# Mutating a minibinder against a Thermotogota phosphoesterase

Target phosphoesterase: MWLVMADSHDNLENLEKAVRIAEERRASVIFHCGDIVSPFAARILAGFSGELYVVFGNNDGEVLGLKSILGDAIRKGPYEVVVSGKKVMLMHEPISFNRLKDLDYVFYGHTHEFDIFEEEKPFILNPGESCGYLSDNATCVLLDEETGEFELVEL

Starting binder: MKIKIEYEYDKEKGIIDVKTTADVDGIEMTVEEEAKVKNDKEADKYILEITDEVLDELLKEESDRLSKESIKQIPRLKVKLNNAIYNN

Modelled complex:
Amino acid sequence: MWLVMADSHDNLENLEKAVRIAEERRASVIFHCGDIVSPFAARILAGFSGELYVVFGNNDGEVLGLKSILGDAIRKGPYEVVVSGKKVMLMHEPISFNRLKDLDYVFYGHTHEFDIFEEEKPFILNPGESCGYLSDNATCVLLDEETGEFELVEL
Amino acid sequence: MKIKIEYEYDKEKGIIDVKTTADVDGIEMTVEEEAKVKNDKEADKYILEITDEVLDELLKEESDRLSKESIKQIPRLKVKLNNAIYNN
């Protein structure tokens, strides 16, 4: 079970809810597709008990502060990682899709809109905005990484 | 989104020249390249590869100028192209 989120934009309350949901649902991993913004938000993410994978978004200007708190968990995208035997590419903007062969998942953010493409591999997911500032819904996604079954969660 | 593919294939010499132009949100990107190919299957694969390359370059160089709909649709098309290239 993975939690996938993006575009939290210093909505600390929603970010705390997402981390709490991840803990309660026994998610092994949180993926954050960028636009966290402040070190305060980063500290909330760093409190997650499982594995954390984060990419910088276009609004993540506090680079040194974010890197100091999140360490190796945050990187510049595209960020390719193998988690539970699945090949994942994590990006904020979907700006490099070279070598899509053998990827299982692509997670991206930036648009603040939920998007899912599961008809062919890789499974492409934008979890929507966790902040809820630009859309009617603040969201994240719970994903069964073995089956690809997902749940869109309102925050 | 409009994608224009122009190609010339000399089957006797095994040479194909491909020019693909994508026009997305008023942004135009063109890639033109020539290759040696052994047969029609390799020629078809190369045409798809050049098309995939122009879309990748568009995402890479112009993503901040693309609409939200294009940012959603281009990756889907690239997935389909990559699968067609490698799952023949």
């Amino acid at each position: 079970m993975w939690l996938v989120m993006a575009d939290s934009h210093d909505n600390l309350e929603n970010l705390e809810k997402a981390v709490r949901i991840a803990e309660e649902r026994r998610a092994s991993v949180i993926f954050h597709c960028g636009d966290i913004v402040s070190p305060f938000a980063a500290r909330i993410l760093a409190g997650f008990s499982g594995e954390l994978y984060v990419v910088f978004g276009n609004n993540d200007g506090e680079v040194l502060g974010l890197k100091s708190i999140l360490g190796d968990a945050i990187r510049k995208g595209p960020y390719e990682v193998v988690v539970s035997g699945k090949k994942v590419m994590l990006m904020h903007e979907p700006i490099s899709f070279n070598r899509l062969k053998d990827l299982d998942y692509v997670f991206y953010g930036h648009t603040h809109e939920f998007d899912i493409f599961e008809e062919e591999k890789p499974f492409i997911l934008n979890p929507g905005e966790s902040c809820g500032y630009l859309s009617d819904n603040a969201t994240c996604v719970l994903l069964d990484e073995e089956t690809g079954e997902f749940e869109l969660v309102e925050l | 989104m409009k994608i224009k593919i122009e190609y010339e294939y000399d089957k006797e010499k095994g040479i194909i020249d491909v020019k693909t132009t994508a026009d997305v949100d008023g942004i135009e990107m063109t890639v033109e390249e020539e290759a040696k190919v052994k047969n029609d299957k390799e020629a078809d694969k190369y045409i798809l590869e050049i098309t995939d390359e122009v879309l990748d370059e568009l995402l890479k160089e112009e993503s901040d100028r693309l609409s939200k709909e294009s940012i959603k649709q281009i990756p889907r098309l690239k997935v389909k192209l990559n699968n067609a290239i490698y799952n023949n």

All structures and binding outcomes here were computed, and none was measured.

## The two helices and the surface around target Phe97

Mutant 1 carried Ser63Tyr/Lys68Val, and predicted affinity increased greatly over the starting binder. In helix 1, Ser63 had only grazed target Glu93 and Ile95, whereas the larger tyrosine packed against both and hydrogen-bonded to Glu93. In helix 2, Val68 kept contact with target Glu113 but gave up the lysine's bond to the Thr111 backbone. Binder Lys72 also gained a bond to the target Phe114 backbone. The pair became the baseline, although their separate contributions were unknown.

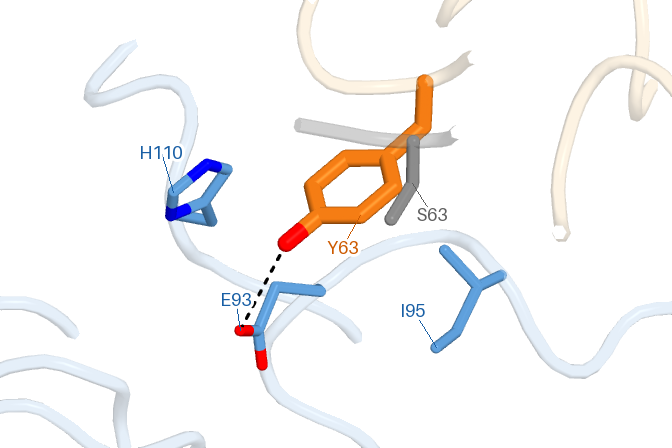
Ser63Tyr, with the old side chain in gray, the new one in orange, and target Glu93, Ile95 and His110 in blue. These views use one predicted model apiece and draw its polar contacts as dashes; the text follows the consensus of the predictions, so the two can differ.

Mutant 2, Pro75Ile in helix 2, seemed to help predicted binding. Proline had rested on target Phe97, and isoleucine reached Tyr108 and Ile124 as well. It probably filled this hydrophobic patch better, and removing a proline may also have steadied the helix. Ile75 joined the baseline.

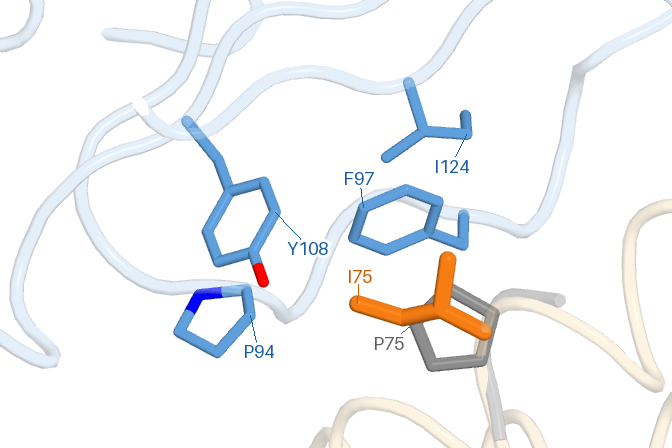
Pro75Ile beside target Pro94, Phe97, Tyr108 and Ile124.

In mutant 3, Tyr63Phe hindered modelled binding. The ring still lay against target Ile95 and His110, but exchanged Glu93 for Pro94. This suggested that the hydroxyl suited the acidic Glu93, although the hydrogen bond seen in mutant 1 was not evident in the baseline. Tyr63 was kept.

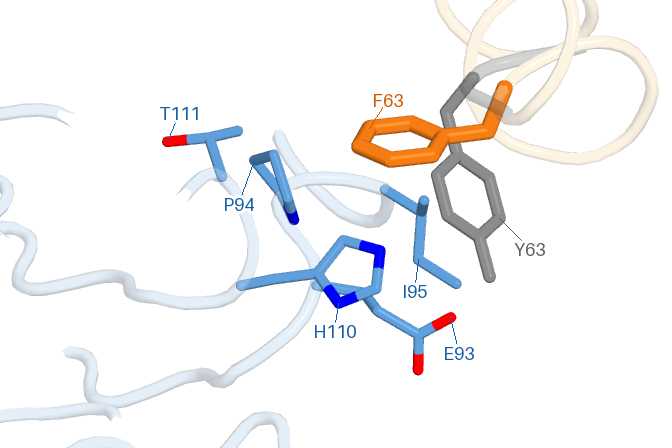
Tyr63Phe among target Glu93, Pro94, Ile95, His110 and Thr111.

When Lys78Met/Asn82Gln went into helix 2 in mutant 4, computed affinity rose. Methionine kept the lysine's packing on target Phe97 but could not bond to its backbone. Glutamine, one carbon longer than asparagine, preserved contact with target Leu100 and added hydrogen bonds to the backbones of Phe97 and Leu100. Binder Val79 now touched that leucine too. Either mutation could have driven the gain, and both entered the baseline.

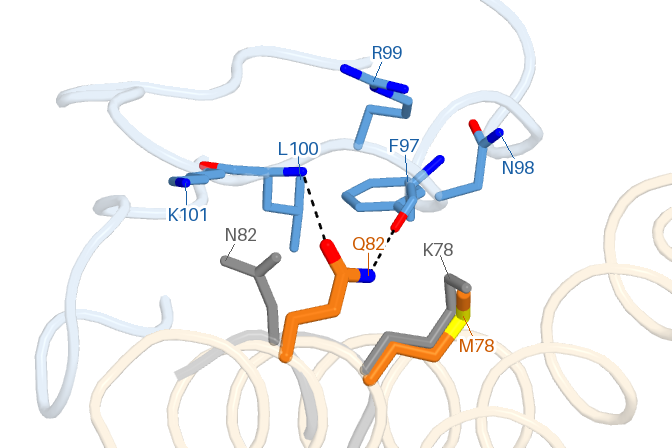
Asn82Gln and Lys78Met along target Phe97 to Lys101.

## Charged and polar neighbors along the interface

For mutant 5, Asp56Gln/Arg76Glu, the predicted effect was strongly unfavorable. Gln56 in helix 1 touched target Asn98, as the aspartate had. Arg76 in helix 2 had formed a salt bridge with target Asp115 and a hydrogen bond to the Ile116 backbone. Glutamate lost both and placed a negative charge near Asp115, making repulsion the likelier cause. The baseline stood.

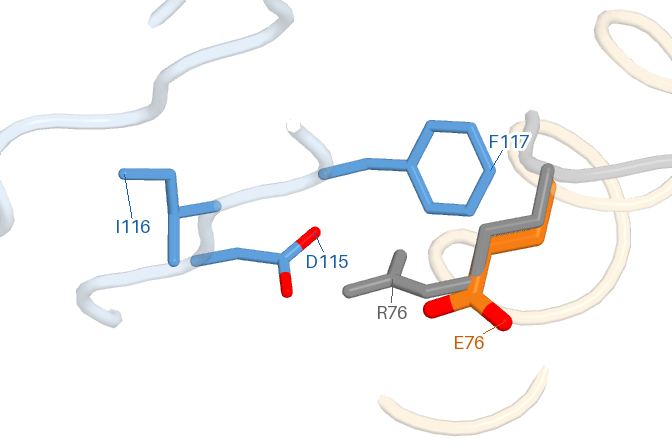
Arg76Glu facing target Asp115, Ile116 and Phe117.

With Leu59Asp/Ile71Glu in mutant 6, expected affinity decreased sharply. Leu59 in helix 1 had brushed target Pro94, Ile95 and Phe97, while Ile71 in helix 2 had packed on Pro94. The mutant could not be placed reliably, so its contacts were unknown. Acids plausibly suited this nonpolar stretch poorly, and neither was adopted.

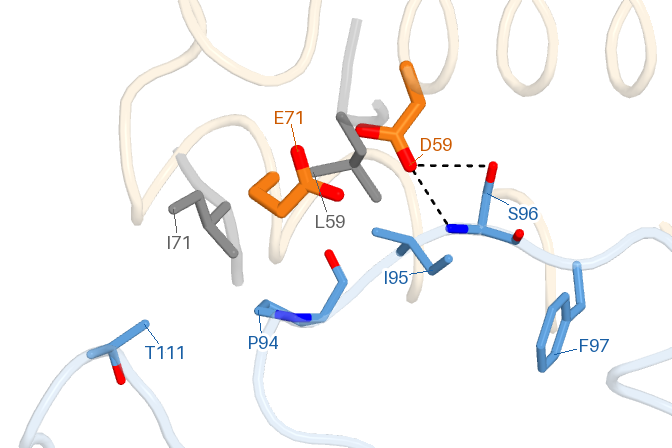
Leu59Asp and Ile71Glu near target Pro94 to Phe97 and Thr111.

Mutant 7, Asp64Gly in helix 1, seemed not to matter for predicted binding. Aspartate had hydrogen-bonded to target His110, and glycine made no lasting contact. The bond therefore appeared dispensable, perhaps because water could replace it. Asp64 stayed in the baseline.

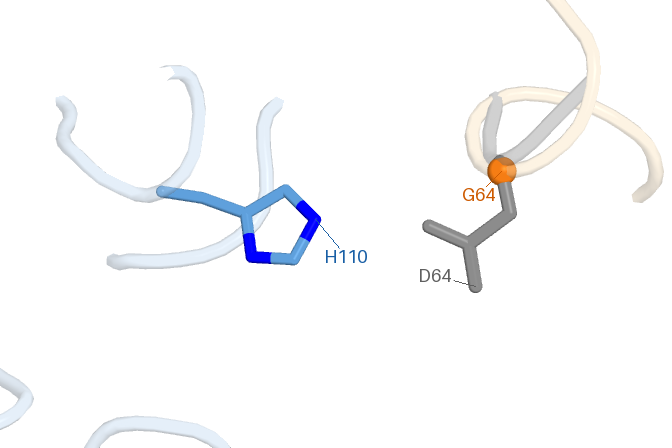
Asp64Gly next to target His110.

In mutant 8, Arg76Trp/Met78Trp severely hindered modelled binding, and no dependable complex emerged. The mutations removed the arginine that paired with target Asp115 and replaced the flexible methionine on target Phe97. Lost charge pairing, crowding by two rigid rings, or both could have been responsible. The pair was discarded.

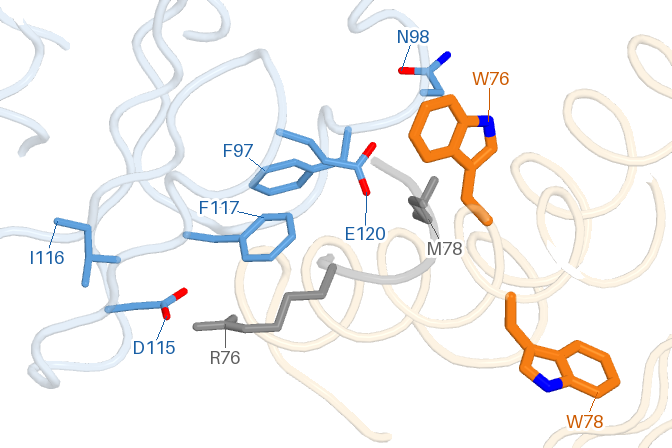
Arg76Trp and Met78Trp laid onto the baseline's pose, near target Phe97, Asp115, Ile116 and Phe117.

When Tyr63Arg/Asn83Gly was introduced in mutant 9, computed affinity fell steeply. Tyr63 had covered target Glu93, Ile95 and His110, while Asn83, late in helix 2, had hydrogen-bonded to target Glu120 and the Lys121 backbone. The new binding geometry was uncertain, but losing a ring and an amide may have loosened two widely separated anchors. The baseline was unchanged.

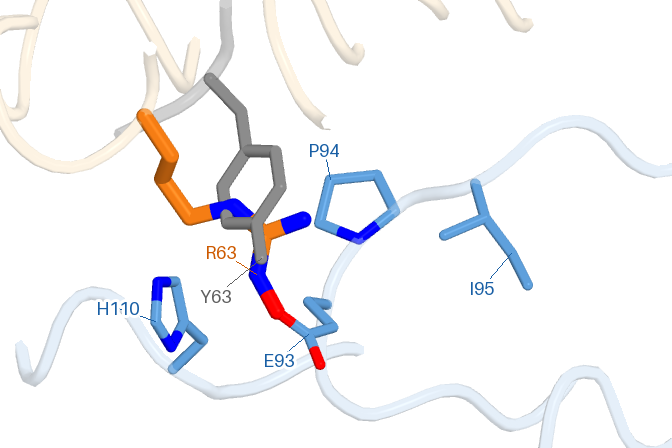
Tyr63Arg beside target Glu93, Pro94, Ile95 and His110.

For mutant 10, Tyr63Phe/Lys72Glu, the predicted effect was very unfavorable, with no trustworthy placement on the target. Lys72 in helix 2 had made a salt bridge with target Glu113, bonded to the Phe114 backbone and touched Asp115. Tyr63Phe alone had cost less, so putting glutamate beside two target acids probably added to the damage. Neither mutation was retained.

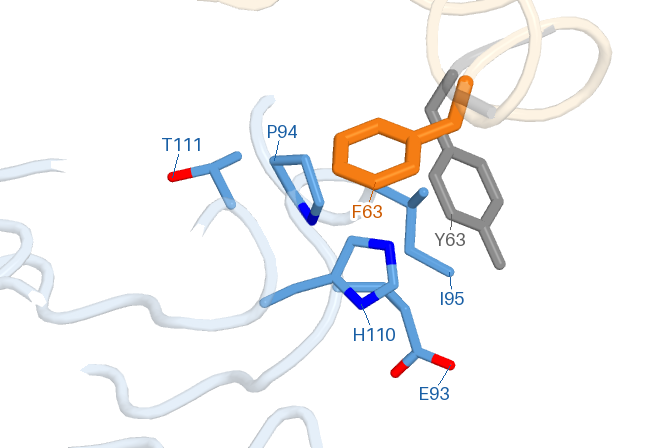
Tyr63Phe laid onto the baseline's pose, with target Glu93, Pro94, Ile95, His110 and Thr111.

## Helix 2 and the target loops near Leu100 and Glu120

Mutant 11 carried Ile75Ser/Gln82Leu, and expected affinity dropped far below the baseline. The small, polar serine touched target Phe97 but missed Tyr108 and Ile124. Leucine, unable to hydrogen-bond through its side chain, lost the glutamine's links to the target backbone and lay against Asn98. Both losses probably counted, and the pair was set aside.

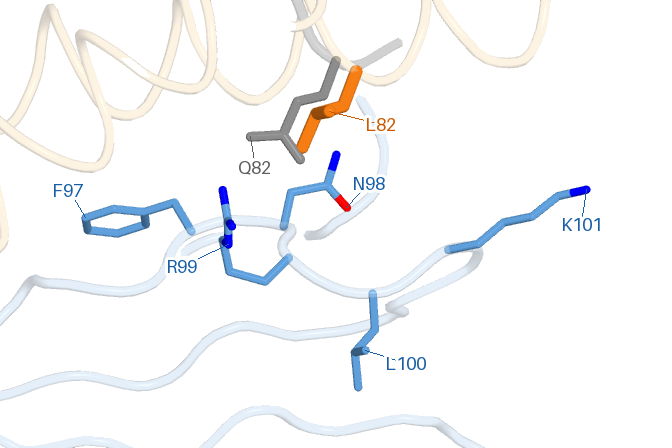
Gln82Leu alongside target Phe97 to Lys101.

Mutant 12, Ile75Pro/Gln82Asn, seemed to hurt predicted binding considerably. Both positions had reverted to their starting residues. Proline again reached only target Phe97, and asparagine merely skimmed Lys101, apparently too short for the backbone bonds that glutamine had made. Met78 was still present but did not compensate. Ile75 and Gln82 remained.

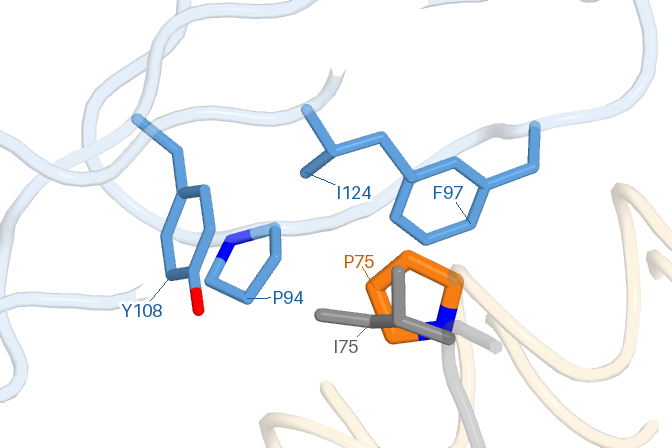
Ile75Pro near target Pro94, Phe97, Tyr108 and Ile124.

In mutant 13, Met78Val/Gln82Asp greatly hindered modelled binding. Valine still touched target Phe97. Aspartate bonded to the backbone of target Arg99 instead of Phe97 and Leu100, and binder Val79 lost contact with Leu100. The new bond may have been a poor substitute, though valine's weaker helix preference could also have contributed. Both mutations were dropped.

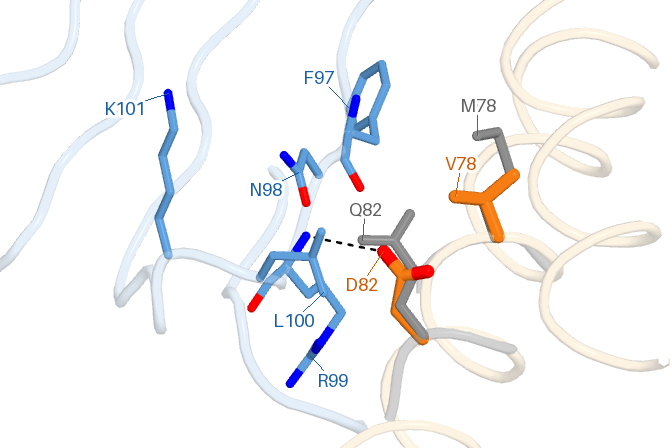
Gln82Asp and Met78Val along target Phe97 to Lys101.

When Asn83Gln was made alone in mutant 14, computed affinity fell sharply. Glutamine kept the bond to the target Lys121 backbone but touched Glu120 without hydrogen-bonding to it. The extra carbon probably carried the amide out of alignment, so the lengthening adopted at binder position 82 did not suit its neighbor. Asn83 was kept.

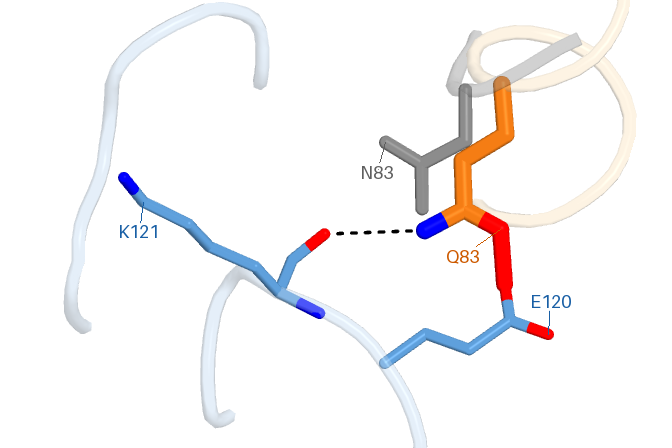
Asn83Gln facing target Glu120 and Lys121.

## The nonpolar surface from target Pro94 to Ile124

For mutant 15, Tyr63His/Ile75His, the predicted effect was strongly unfavorable. His63 retained target Ile95 but lost Glu93 and His110. His75 packed on target Pro94, Phe97 and Tyr108 and bonded to the Pro94 backbone, yet lost Ile124. The added bond apparently could not offset a smaller ring at one site and a polar ring in a hydrophobic patch at the other. The baseline stood.

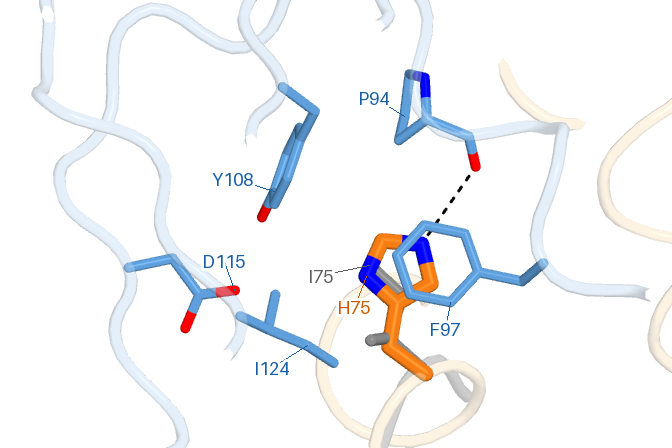
Ile75His among target Pro94, Phe97, Tyr108, Asp115 and Ile124.

With Leu59Phe in mutant 16, expected affinity decreased greatly. Leucine's light touches on target Pro94, Ile95 and Phe97 gave way to firmer packing on Phe97 alone. These contacts did not explain so large a loss, though the ring might have disturbed packing between the binder's helices. Leu59 stayed.

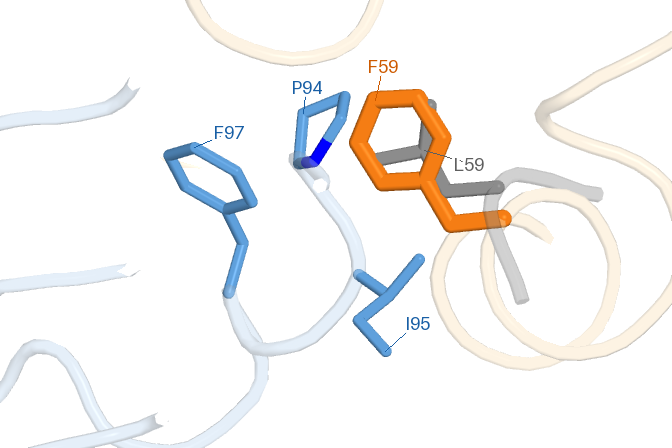
Leu59Phe beside target Pro94, Ile95 and Phe97.

Mutant 17, Asp52Tyr/Val79Tyr, seemed very damaging to predicted binding, and its position on the target was unresolved. Asp52 in helix 1 had only just reached target Asn98, whereas Val79 in helix 2 had nestled among target Leu100, Phe117 and Ile124. Overfilling that site was the likelier explanation, although it was not tested alone. Neither tyrosine was adopted.

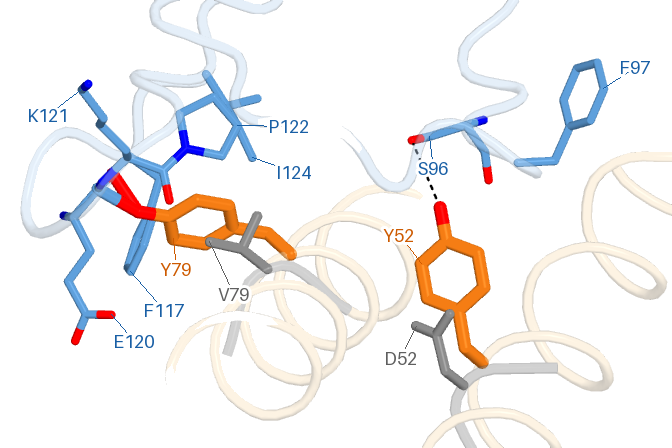
Val79Tyr and Asp52Tyr, with target residues including Phe97, Phe117, Pro122 and Ile124.

In mutant 18, Ile75Val strongly hindered modelled binding. Valine, one carbon smaller, still packed on target Phe97 and Ile124 but no longer reached Tyr108. Hydrophobic character alone was apparently not enough, and the patch seemed to need isoleucine's full reach. Ile75 was retained.

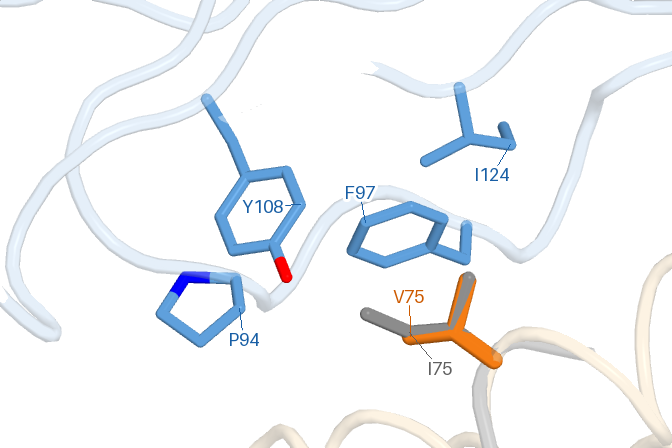
Ile75Val beside target Pro94, Phe97, Tyr108 and Ile124.

## The overall interface

The best design was mutant 4, which combined Ser63Tyr/Lys68Val/Pro75Ile/Lys78Met/Asn82Gln. Its interface was modelled with confidence, and its predicted binding was far better than that of the starting binder.

Final binder: MKIKIEYEYDKEKGIIDVKTTADVDGIEMTVEEEAKVKNDKEADKYILEITDEVLDELLKEEYDRLSVESIKQIIRLMVKLQNAIYNN

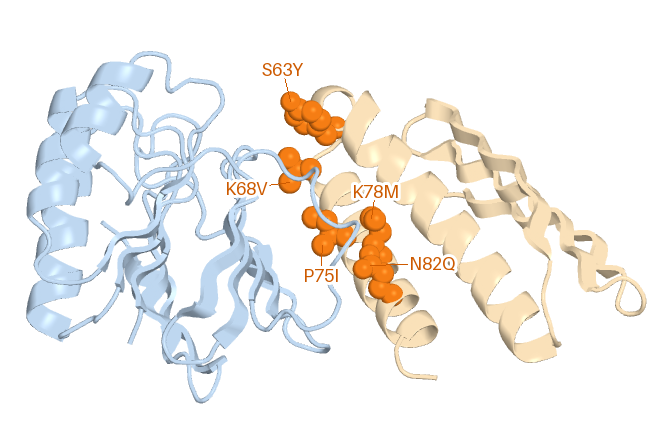
The whole final complex, with the target in pale blue, the binder in pale orange and the side chains that differ from the start as orange spheres.

The predictions favored a closely fitted hydrophobic center on helix 2, with binder Ile75 spanning target Phe97, Tyr108 and Ile124, and the compact Val79 against target Leu100, Phe117 and Ile124. On helix 1, they favored Tyr63 over target Glu93, Ile95 and His110, and leucine rather than phenylalanine at position 59.

Around that center, they favored positive charges at binder positions 72 and 76, facing target Glu113 and Asp115. Amide length appeared to matter, with Gln82 reaching the target backbone at Phe97 and Leu100, and the shorter Asn83 bonding to Glu120 and the Lys121 backbone. The evidence for binder positions 68, 71, 72, 76, 78, 79 and 82 came only from paired mutations, and Asp64 appeared optional.

The predictions argued against acids facing the target's acidic strip or nonpolar surface, smaller or polar residues at binder position 75, and bulky rings where compact or flexible side chains already fitted.